Acylphosphatase is a small enzyme that hydrolyzes acyl phosphates, and a bacterial version was the target of the nanobody followed here. The site considered spans a helical surface and the neighboring β-strands.

Target sequence: MQIKDNEGGQGGLLKALHIKVAGRVQGVWFRAGTQKAAQDLDLAGWVRNMPDGAVEIHIQGEKTSVDRLLSWCYHGSCGARVDKVDFNETEVDPLLKGFSIRY

Starting nanobody: QVQLVESGGGLVQAGGSLRLSCTASGRTSGILEVAWFRQAPGKERDRVSAINVLLGPTWYHDSVKGRFTISRDNAKNTVYLQMNSLKPEDTAVYYCAAVVLEPGRRTLEYSYWGQGTQVTVSS

In silico complex, binder last:
Amino acid sequence: MQIKDNEGGQGGLLKALHIKVAGRVQGVWFRAGTQKAAQDLDLAGWVRNMPDGAVEIHIQGEKTSVDRLLSWCYHGSCGARVDKVDFNETEVDPLLKGFSIRY
Amino acid sequence: QVQLVESGGGLVQAGGSLRLSCTASGRTSGILEVAWFRQAPGKERDRVSAINVLLGPTWYHDSVKGRFTISRDNAKNTVYLQMNSLKPEDTAVYYCAAVVLEPGRRTLEYSYWGQGTQVTVSS
């Protein structure tokens, strides 16, 4: 059973997450896969490799699509092995457009 | 608060087929992904296949591509693993596991596991 979101009032439609993905996730096309998934879901944000071997993501957009991107992160790219996905809610950055890979 | 029950394991000759089922009960509305893992004696538990039950994408370990097919029936809260062209190397205990988004959770991981079902492929 899917929990329905009651949408009302200003700004209640948008959600932003900061996500950290740990595992064998660098050098396996994970960032490109994240970008494609975010674009398919019409989400804005960015993804980058972290020095500790993890991948860091900011994602924002419609709540249901954000939750779907989060579920994609645990699925991962073909060559990846995702061990853990940590996430927390953060503020929407209204200046972000599209979804980019950052270095 | 999710329970997973596997079924469909057994003994089969090489080249044969089996279909495993993983049925979820309890608070199933938050399930994001279901995966099959297997563990042979003396080896680590490896992910065999996964399905994102919301979005539909599937994943397969290279050793099973073209032979195994994962699918879902959301109305029955069941995920299937169709295993064809079985090899002795596929012998293992097969587990289903789920990633569930719950209120207050800040981490996604396979946190719910079935008890496992034995698959034995004889030559």
């Amino acid at each position: 059973m899917q929990i329905k979101d009651n949408e009302g009032g200003q700004g209640g439609l948008l959600k932003a997450l900061h996500i950290k993905v740990a595992g064998r996730v660098q050098g396996v096309w994970f960032r490109a896969g994240t970008q494609k998934a975010a674009q398919d879901l019409d989400l804005a944000g960015w993804v980058r490799n972290m020095p500790d071997g993890a991948v860091e993501i900011h994602i924002q957009g419609e709540k249901t699509s954000v939750d779907r991107l989060l579920s994609w992160c645990y699925h991962g790219s073909c060559g990846a092995r995702v061990d853990k996905v940590d996430f927390n809610e953060t503020e929407v950055d209204p200046l972000l457009k599209g979804f980019s890979i950052r270095y | 608060q999710v329970q997973l029950v596997e079924s469909g394991g057994g003994l089969v000759q090489a080249g044969g087929s089996l279909r495993l089922s993983c049925t979820a009960s309890g608070r199933t509305s938050g399930i994001l992904e279901v995966a099959w893992f297997r563990q042979a004696p003396g080896k680590e538990r490896d992910r065999v296949s996964a399905i994102n039950v919301l979005l539909g994408p599937t994943w397969y370990h290279d050793s099973v591509k073209g032979r195994f097919t994962i699918s879902r029936d959301n109305a029955k809260n069941t995920v299937y693993l169709q295993m064809n062209s079985l090899k002795p190397e596929d012998t293992a205990v097969y587990y289903c596991a789920a990633v569930v988004l719950e209120p207050g959770r800040r981490t996604l991981e396979y946190s719910y596991w079935g008890q496992g079902t034995q698959v034995t492929v004889s030559s």

All structures and binding outcomes here were predicted by computer, not measured. Residues are numbered sequentially along each chain, not by an antibody scheme, and belong to the binder unless marked as the target's. Each candidate was built on and compared with the reference, the best design so far.

## Candidate 1: E33A+Y110F

E33 in CDR1 and Y110 in CDR3 had no assignable contacts, because the starting nanobody could not be placed reliably on the target. The E33A+Y110F variant was predicted to bind worse. It too lacked a dependable pose, so no contact explained the loss, and the starting design remained the reference.

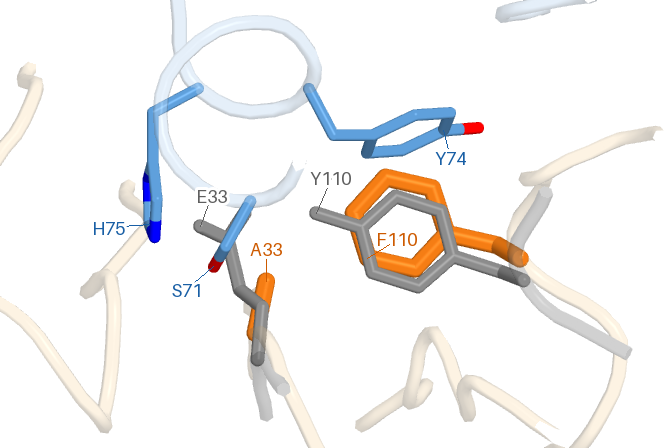
E33A+Y110F near target S71, Y74 and H75, with old side chains gray, new ones orange and target residues blue. Each close-up shows one of several predicted models, with close polar atoms joined by dashes; only those that persist from model to model count as bonds in the text.

## Candidate 2: Y110V

Y110, still without a known partner, was changed to the smaller, β-branched valine. The predictions pointed to a probable gain in affinity. A defined pose emerged, with a backbone hydrogen bond linking V110 and target Y74. Removing the ring may have let CDR3 settle against the helix. Y110V was carried forward.

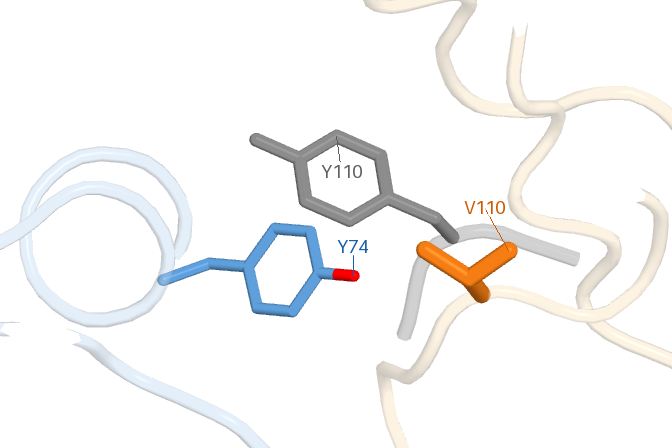
Y110V beside target Y74.

## Candidate 3: L55F

L55 in CDR2 rested against target R68. Set against the reference, the L55F variant was modelled as a roughly equivalent binder. The phenylalanine lay against target D67 instead, apparently trading one contact for another of similar worth. Leucine was retained.

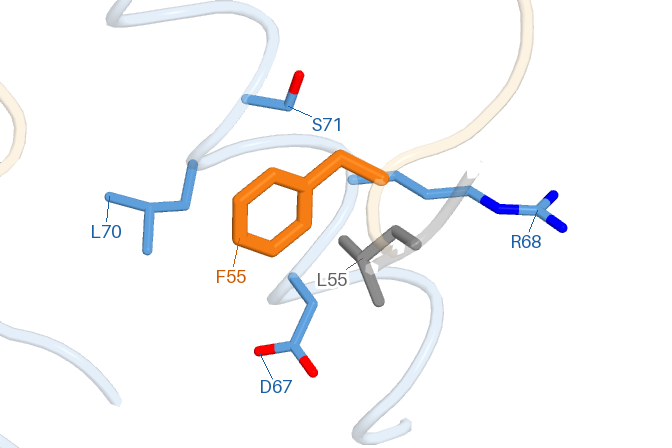
L55F with target D67, R68, L70 and S71.

## Candidate 4: R106T+E109K

In CDR3, R106 leaned on target F87 and hydrogen-bonded to it backbone to backbone, while E109 touched target K84. The binder bearing R106T+E109K underperformed the reference in the predictions and was set aside. It had no reliable pose. Placing a lysine beside target K84 could have caused repulsion, but neither mutation was tested alone.

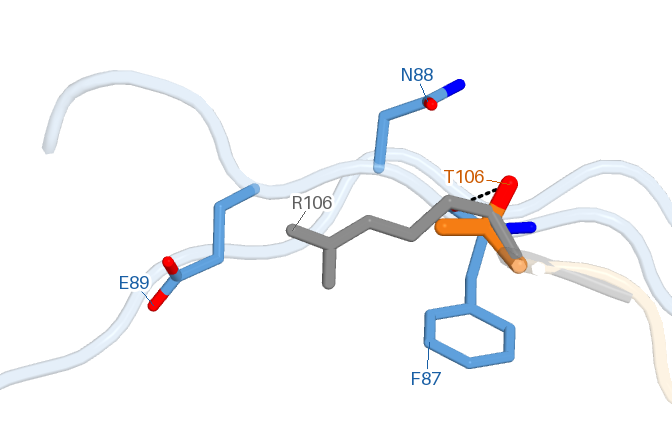
R106T with target F87, N88 and E89.

## Candidate 5: R106Y+L108F

R106 paired with target F87, and nearby L108 nestled among target L70, Y74 and F87 while bonding to the main chain of target V85. R106Y+L108F was expected to leave the nanobody far less able to bind. No convincing complex formed, and the pair was dropped. The aromatic rings may have crowded a segment that lay close along the target strand.

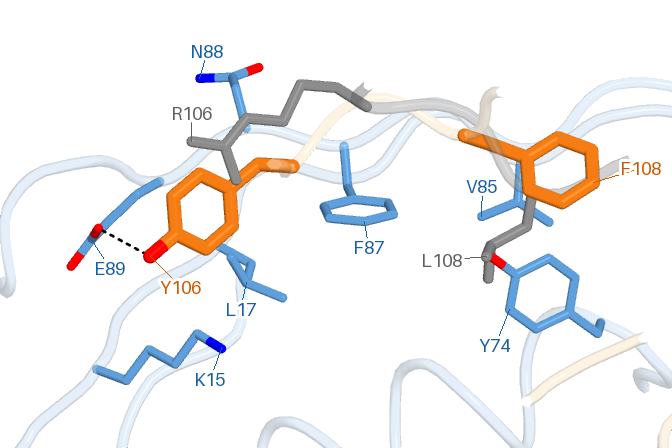
R106Y+L108F with target residues including Y74, V85 and F87.

## Candidate 6: L54F

L54 in CDR2 had no consistent contact with the target. The L54F variant was projected to show weaker binding than the reference and was not adopted. Its placement became uncertain, and the contacts did not explain why enlarging this side chain should hurt.

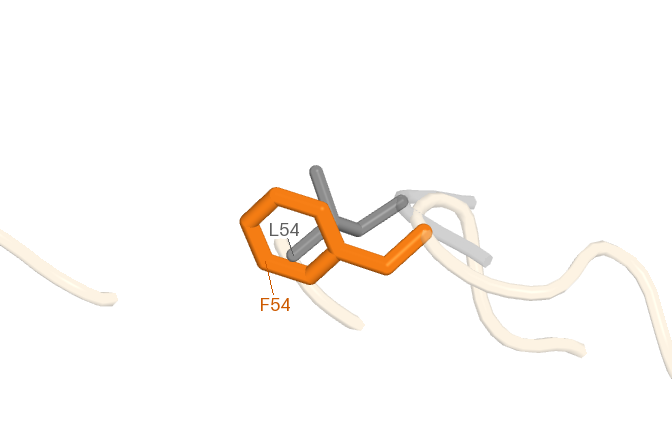
L54F superimposed on the reference pose, with no target residue near enough to draw.

## Candidate 7: L55F+L108T

L55 touched target R68, and L108 occupied the hydrophobic patch of target L70, Y74 and F87. The L55F+L108T variant was predicted to bind far worse, and it was discarded without a credible pose. Since L55F alone had been about neutral, L108T was the likelier cause: threonine is shorter and more polar than leucine and would cover that patch poorly.

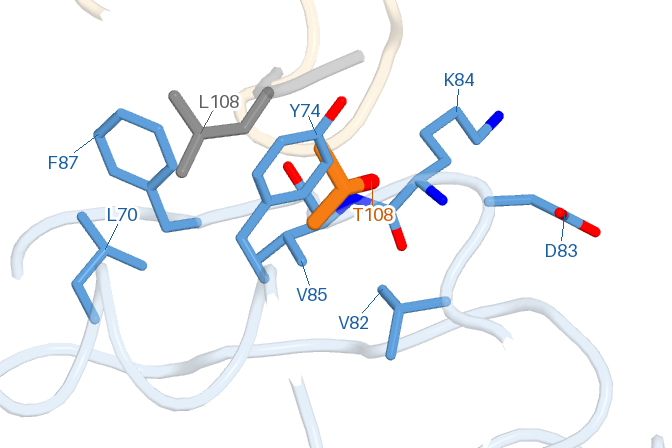
L108T overlaid on the reference pose, near target L70, Y74, V85 and F87.

## Candidate 8: E33I

E33 lay against target Y74 and H75 and hydrogen-bonded to the histidine. The computed verdict on E33I was a probable loss in affinity. The nanobody could no longer be positioned with confidence, perhaps because isoleucine surrendered the hydrogen bond without compensation in this background. The reference stood.

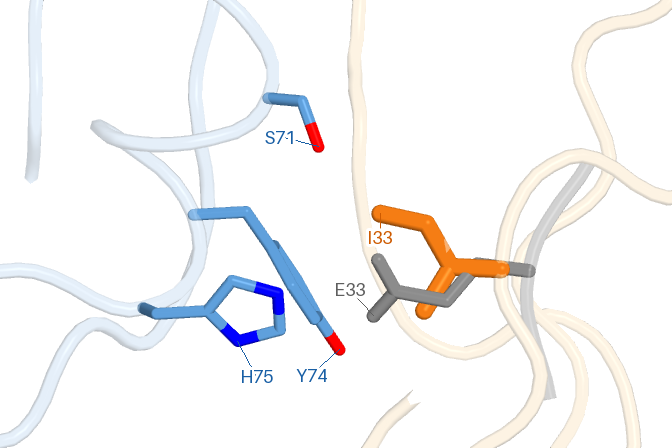
E33I with target S71, Y74 and H75.

## Candidate 9: E33I+L54F

This candidate altered both E33, the partner of target Y74 and H75, and L54, which had no regular partner. Set against the reference, E33I+L54F was predicted to be a stronger binder, although each mutation alone had been unfavorable.

I33 met target Y74, and F54 reached target R68. Elsewhere, L32 gained packing and N52 a hydrogen bond with target S71, while L55 met target W72. E44 lost its salt bridges to target R24 and R81, and R47 its hydrogen bond to the backbone of target Y74. Together, the hydrophobic replacements seemed to support a seating on the helix that neither could sustain alone. Both were carried forward.

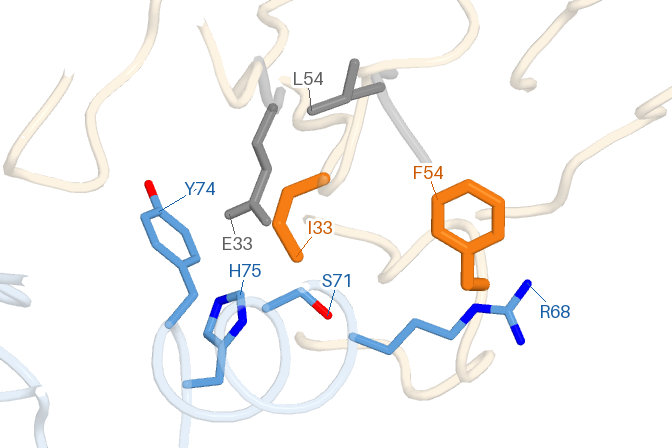
E33I+L54F with target R68, S71, Y74 and H75.

## Candidate 10: V99Y+L108Y

V99 in CDR3 touched target Y74, and L108 now contacted target L70, Y74, V85 and F87. The binder bearing V99Y+L108Y fell far below the reference in predicted binding and was rejected. No trustworthy pose remained. Two tyrosines converging on target Y74 may have been too bulky, and their hydroxyls costly to bury.

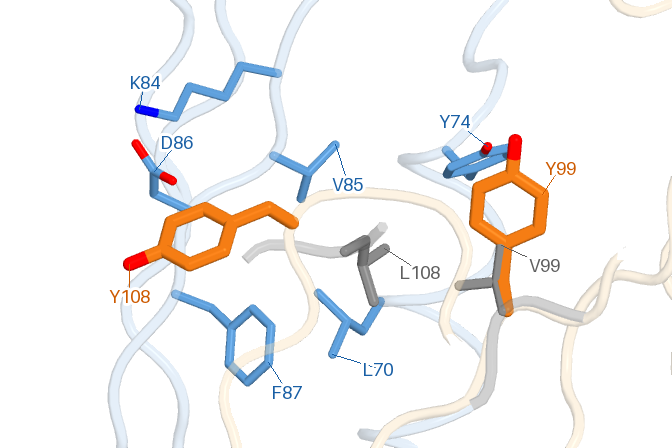
V99Y+L108Y placed on the reference pose, near target L70, Y74, V85 and F87.

## Candidate 11: L55T+R106M

L55 lay against target R68 and W72, while R106 held its main-chain bond to target F87. L55T+R106M was computed to leave the nanobody much less able to bind. The complex was poorly defined, and neither mutation was kept. Threonine may have covered the tryptophan less well, though the loss of arginine could also have mattered.

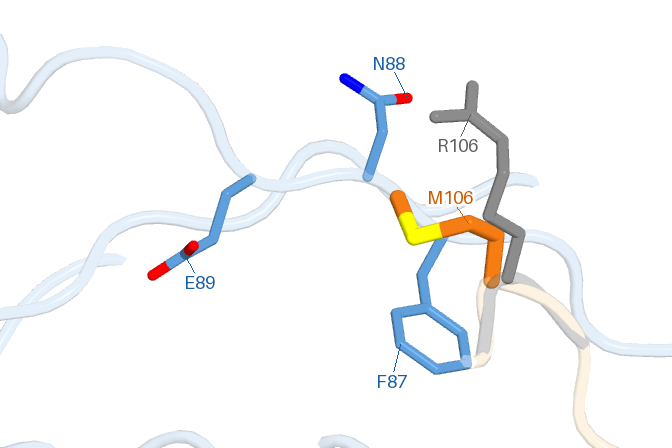
R106M with target F87, N88 and E89.

## Candidate 12: T58Y+R105V

T58 in CDR2 made no lasting contact, and R105 in CDR3 only grazed target F87. The T58Y+R105V variant was expected to show far stronger binding than the reference.

Y58 settled against target H75, which W59 ceased to touch, and V105 rested on target F87. N52 gained a hydrogen bond to target H75, and F54 added contact with target S71. An aromatic ring suits a histidine neighbor, and a compact hydrocarbon suits phenylalanine, so either mutation or both could have supplied the gain. This became the reference.

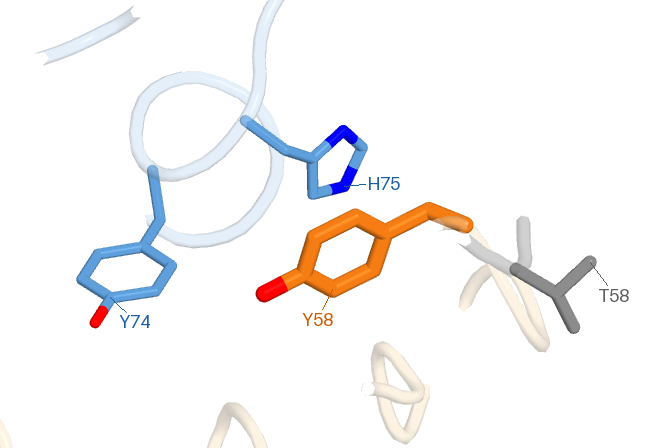
T58Y with target Y74 and H75.

## Candidate 13: L32I+L108F

L32 in CDR1 touched target S71, and L108 filled the patch between the target's helix and strand. The L32I+L108F variant was predicted to bind much worse. It had no secure placement and was dropped. As in candidate 5, phenylalanine may have been too large at position 108, although altered branching at position 32 could have contributed.

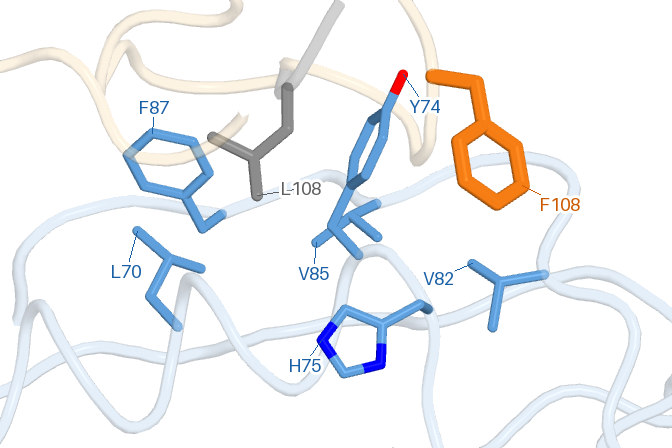
L108F superimposed on the reference pose, near target L70, Y74, V85 and F87.

## Candidate 14: I33V+R106L

I33 pressed against target Y74, and R106 paired with the backbone of target F87. For I33V+R106L, modelling indicated a probable large loss in affinity. No clear pose survived, and the reference was unchanged. Valine may have fallen short of the tyrosine, or leucine may have disturbed the CDR3 loop.

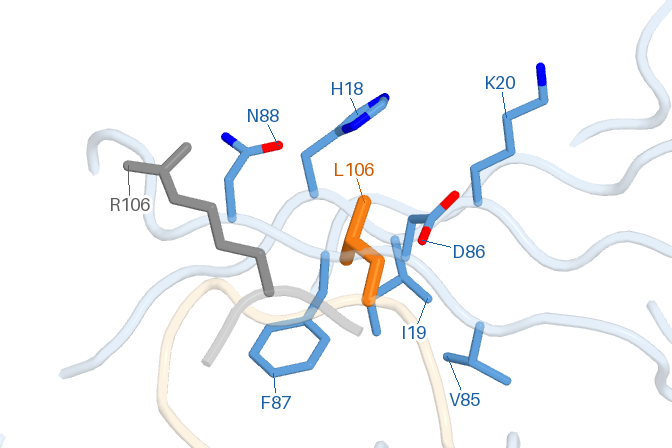
R106L overlaid on the reference pose, near target D86, F87 and N88.

## Candidate 15: L101S+V105E

L101 in CDR3 spanned target D67, L70 and F87, and V105 also touched that phenylalanine. Set against the reference, L101S+V105E was modelled as a far weaker binder and was discarded. Its binding geometry was unresolved. The polar replacements probably stripped hydrophobic cover from target F87, though their separate effects were unknown.

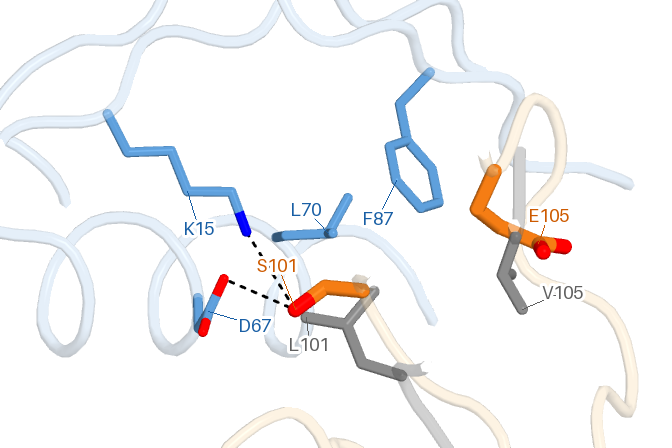
L101S+V105E with target K15, D67, L70 and F87.

## Candidate 16: F54Y+L108G

F54 lay on target R68 and S71, and L108 sat among target L70, Y74, V85 and F87. The binder bearing F54Y+L108G greatly underperformed the reference in the predictions. It lacked a reliable pose and was not retained. Glycine would empty the hydrophobic patch and loosen the backbone, but an effect of the added hydroxyl at position 54 could not be excluded.

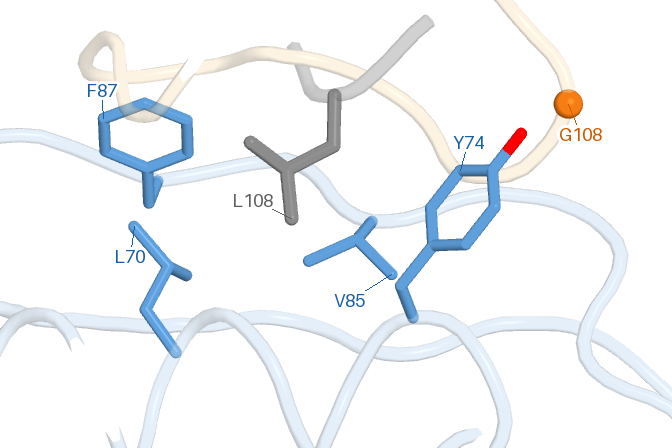
L108G placed on the reference pose, with target L70, Y74, V85 and F87.

## Candidate 17: I33S

I33, which rested on target Y74, was mutated alone. I33S was predicted to leave the nanobody far less able to bind. Serine hydrogen-bonded to target H75, but the pose shifted: A50 came against that histidine, and N52 lost its bond to it. The new polar contact apparently could not replace nonpolar packing on the tyrosine. Isoleucine stayed.

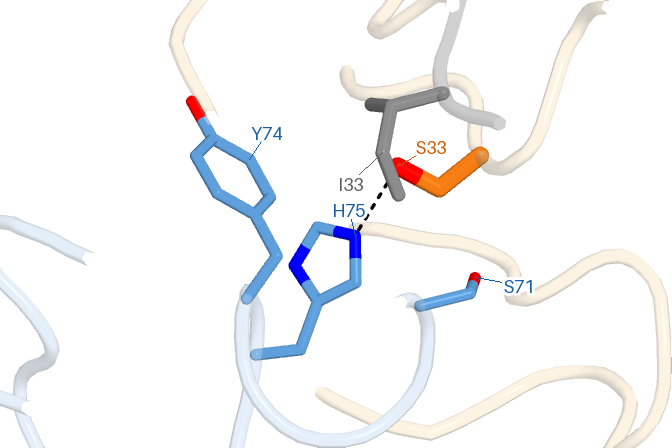
I33S with target S71, Y74 and H75.

## Candidate 18: R106T+V110Y

R106 bonded to the main chain of target F87, and V110 only brushed target Y74. The R106T+V110Y variant was projected to show much weaker binding than the reference and was set aside.

T106 preserved the backbone bond, and Y110 lay against target Y74. However, N52 lost its hydrogen bonds to target H75 and the backbone of target S71, and L101 left target L70. The restored tyrosine may have wedged the surfaces apart, consistent with candidate 2, although R106T could have shared responsibility.

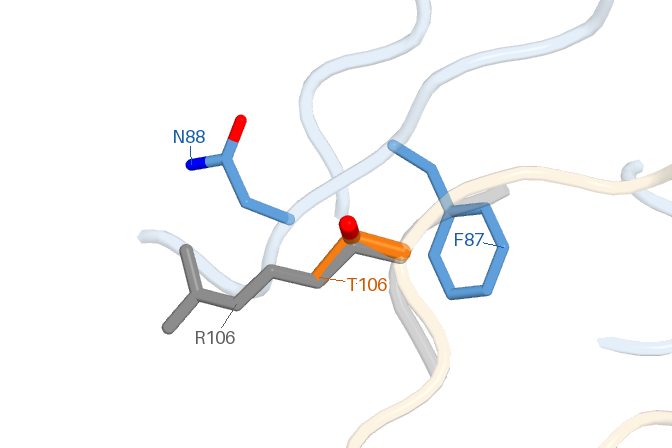
R106T with target F87 and N88.

## Candidate 19: L55R+L101V

L55 touched target W72, and L101 reached target D67, L70 and F87. The L55R+L101V variant was predicted to bind far worse. It gave no well-defined complex and was rejected. Arginine may have been repelled by nearby target R68, while valine may have been too short to bridge helix and strand.

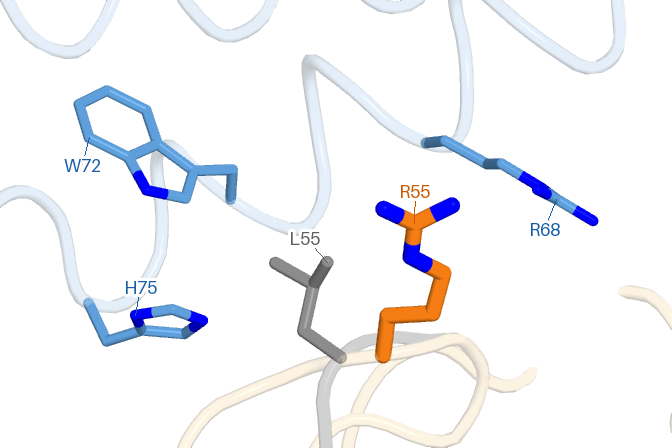
L55R superimposed on the reference pose, with target R68, W72 and H75.

## The resulting design

Candidate 12 was the best overall. It carried E33I+L54F+T58Y+R105V+Y110V, had a confidently modelled interface, and was predicted to bind far better than the starting nanobody.

Final sequence: QVQLVESGGGLVQAGGSLRLSCTASGRTSGILIVAWFRQAPGKERDRVSAINVFLGPYWYHDSVKGRFTISRDNAKNTVYLQMNSLKPEDTAVYYCAAVVLEPGVRTLEVSYWGQGTQVTVSS

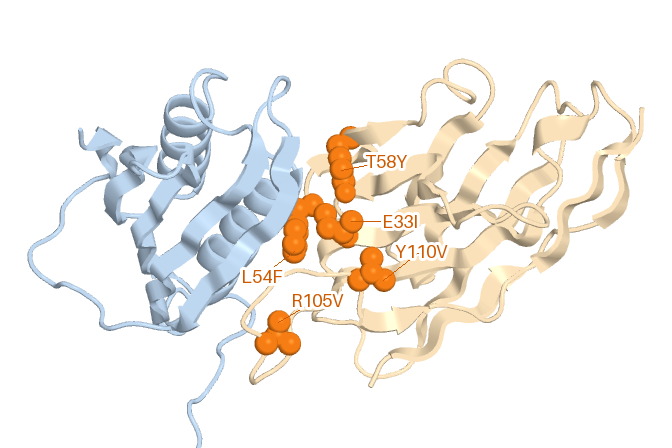
The whole final complex, with the target pale blue, the binder pale orange and side chains that differ from the start as orange spheres.

The predictions favored aliphatic CDR3 side chains over the patch formed by target L70, Y74, V85 and F87: leucines at 101 and 108, and valines at 99 and 105. Alongside them, the backbones of R106 and L108 paired with target F87 and V85, while T107 touched target K84 and hydrogen-bonded to target D86. Every candidate that replaced R106 or L108 fared worse, although each carried a second mutation.

Along the helix, the favored design placed I33 on target Y74 and F54 on target R68 and S71, mutations that helped only when introduced together. L32 covered target S71, L55 met target W72, and the ring of Y58 lay against target H75. Among these, N52 supplied hydrogen bonds to target S71 and H75.

The predictions argued against an aromatic ring at 108 or 110, and against shorter or polar replacements for the hydrophobic contact residues. They favored close-fitting nonpolar side chains around target Y74 and F87, with the strand pairing and the hydrogen bonds of N52 left intact.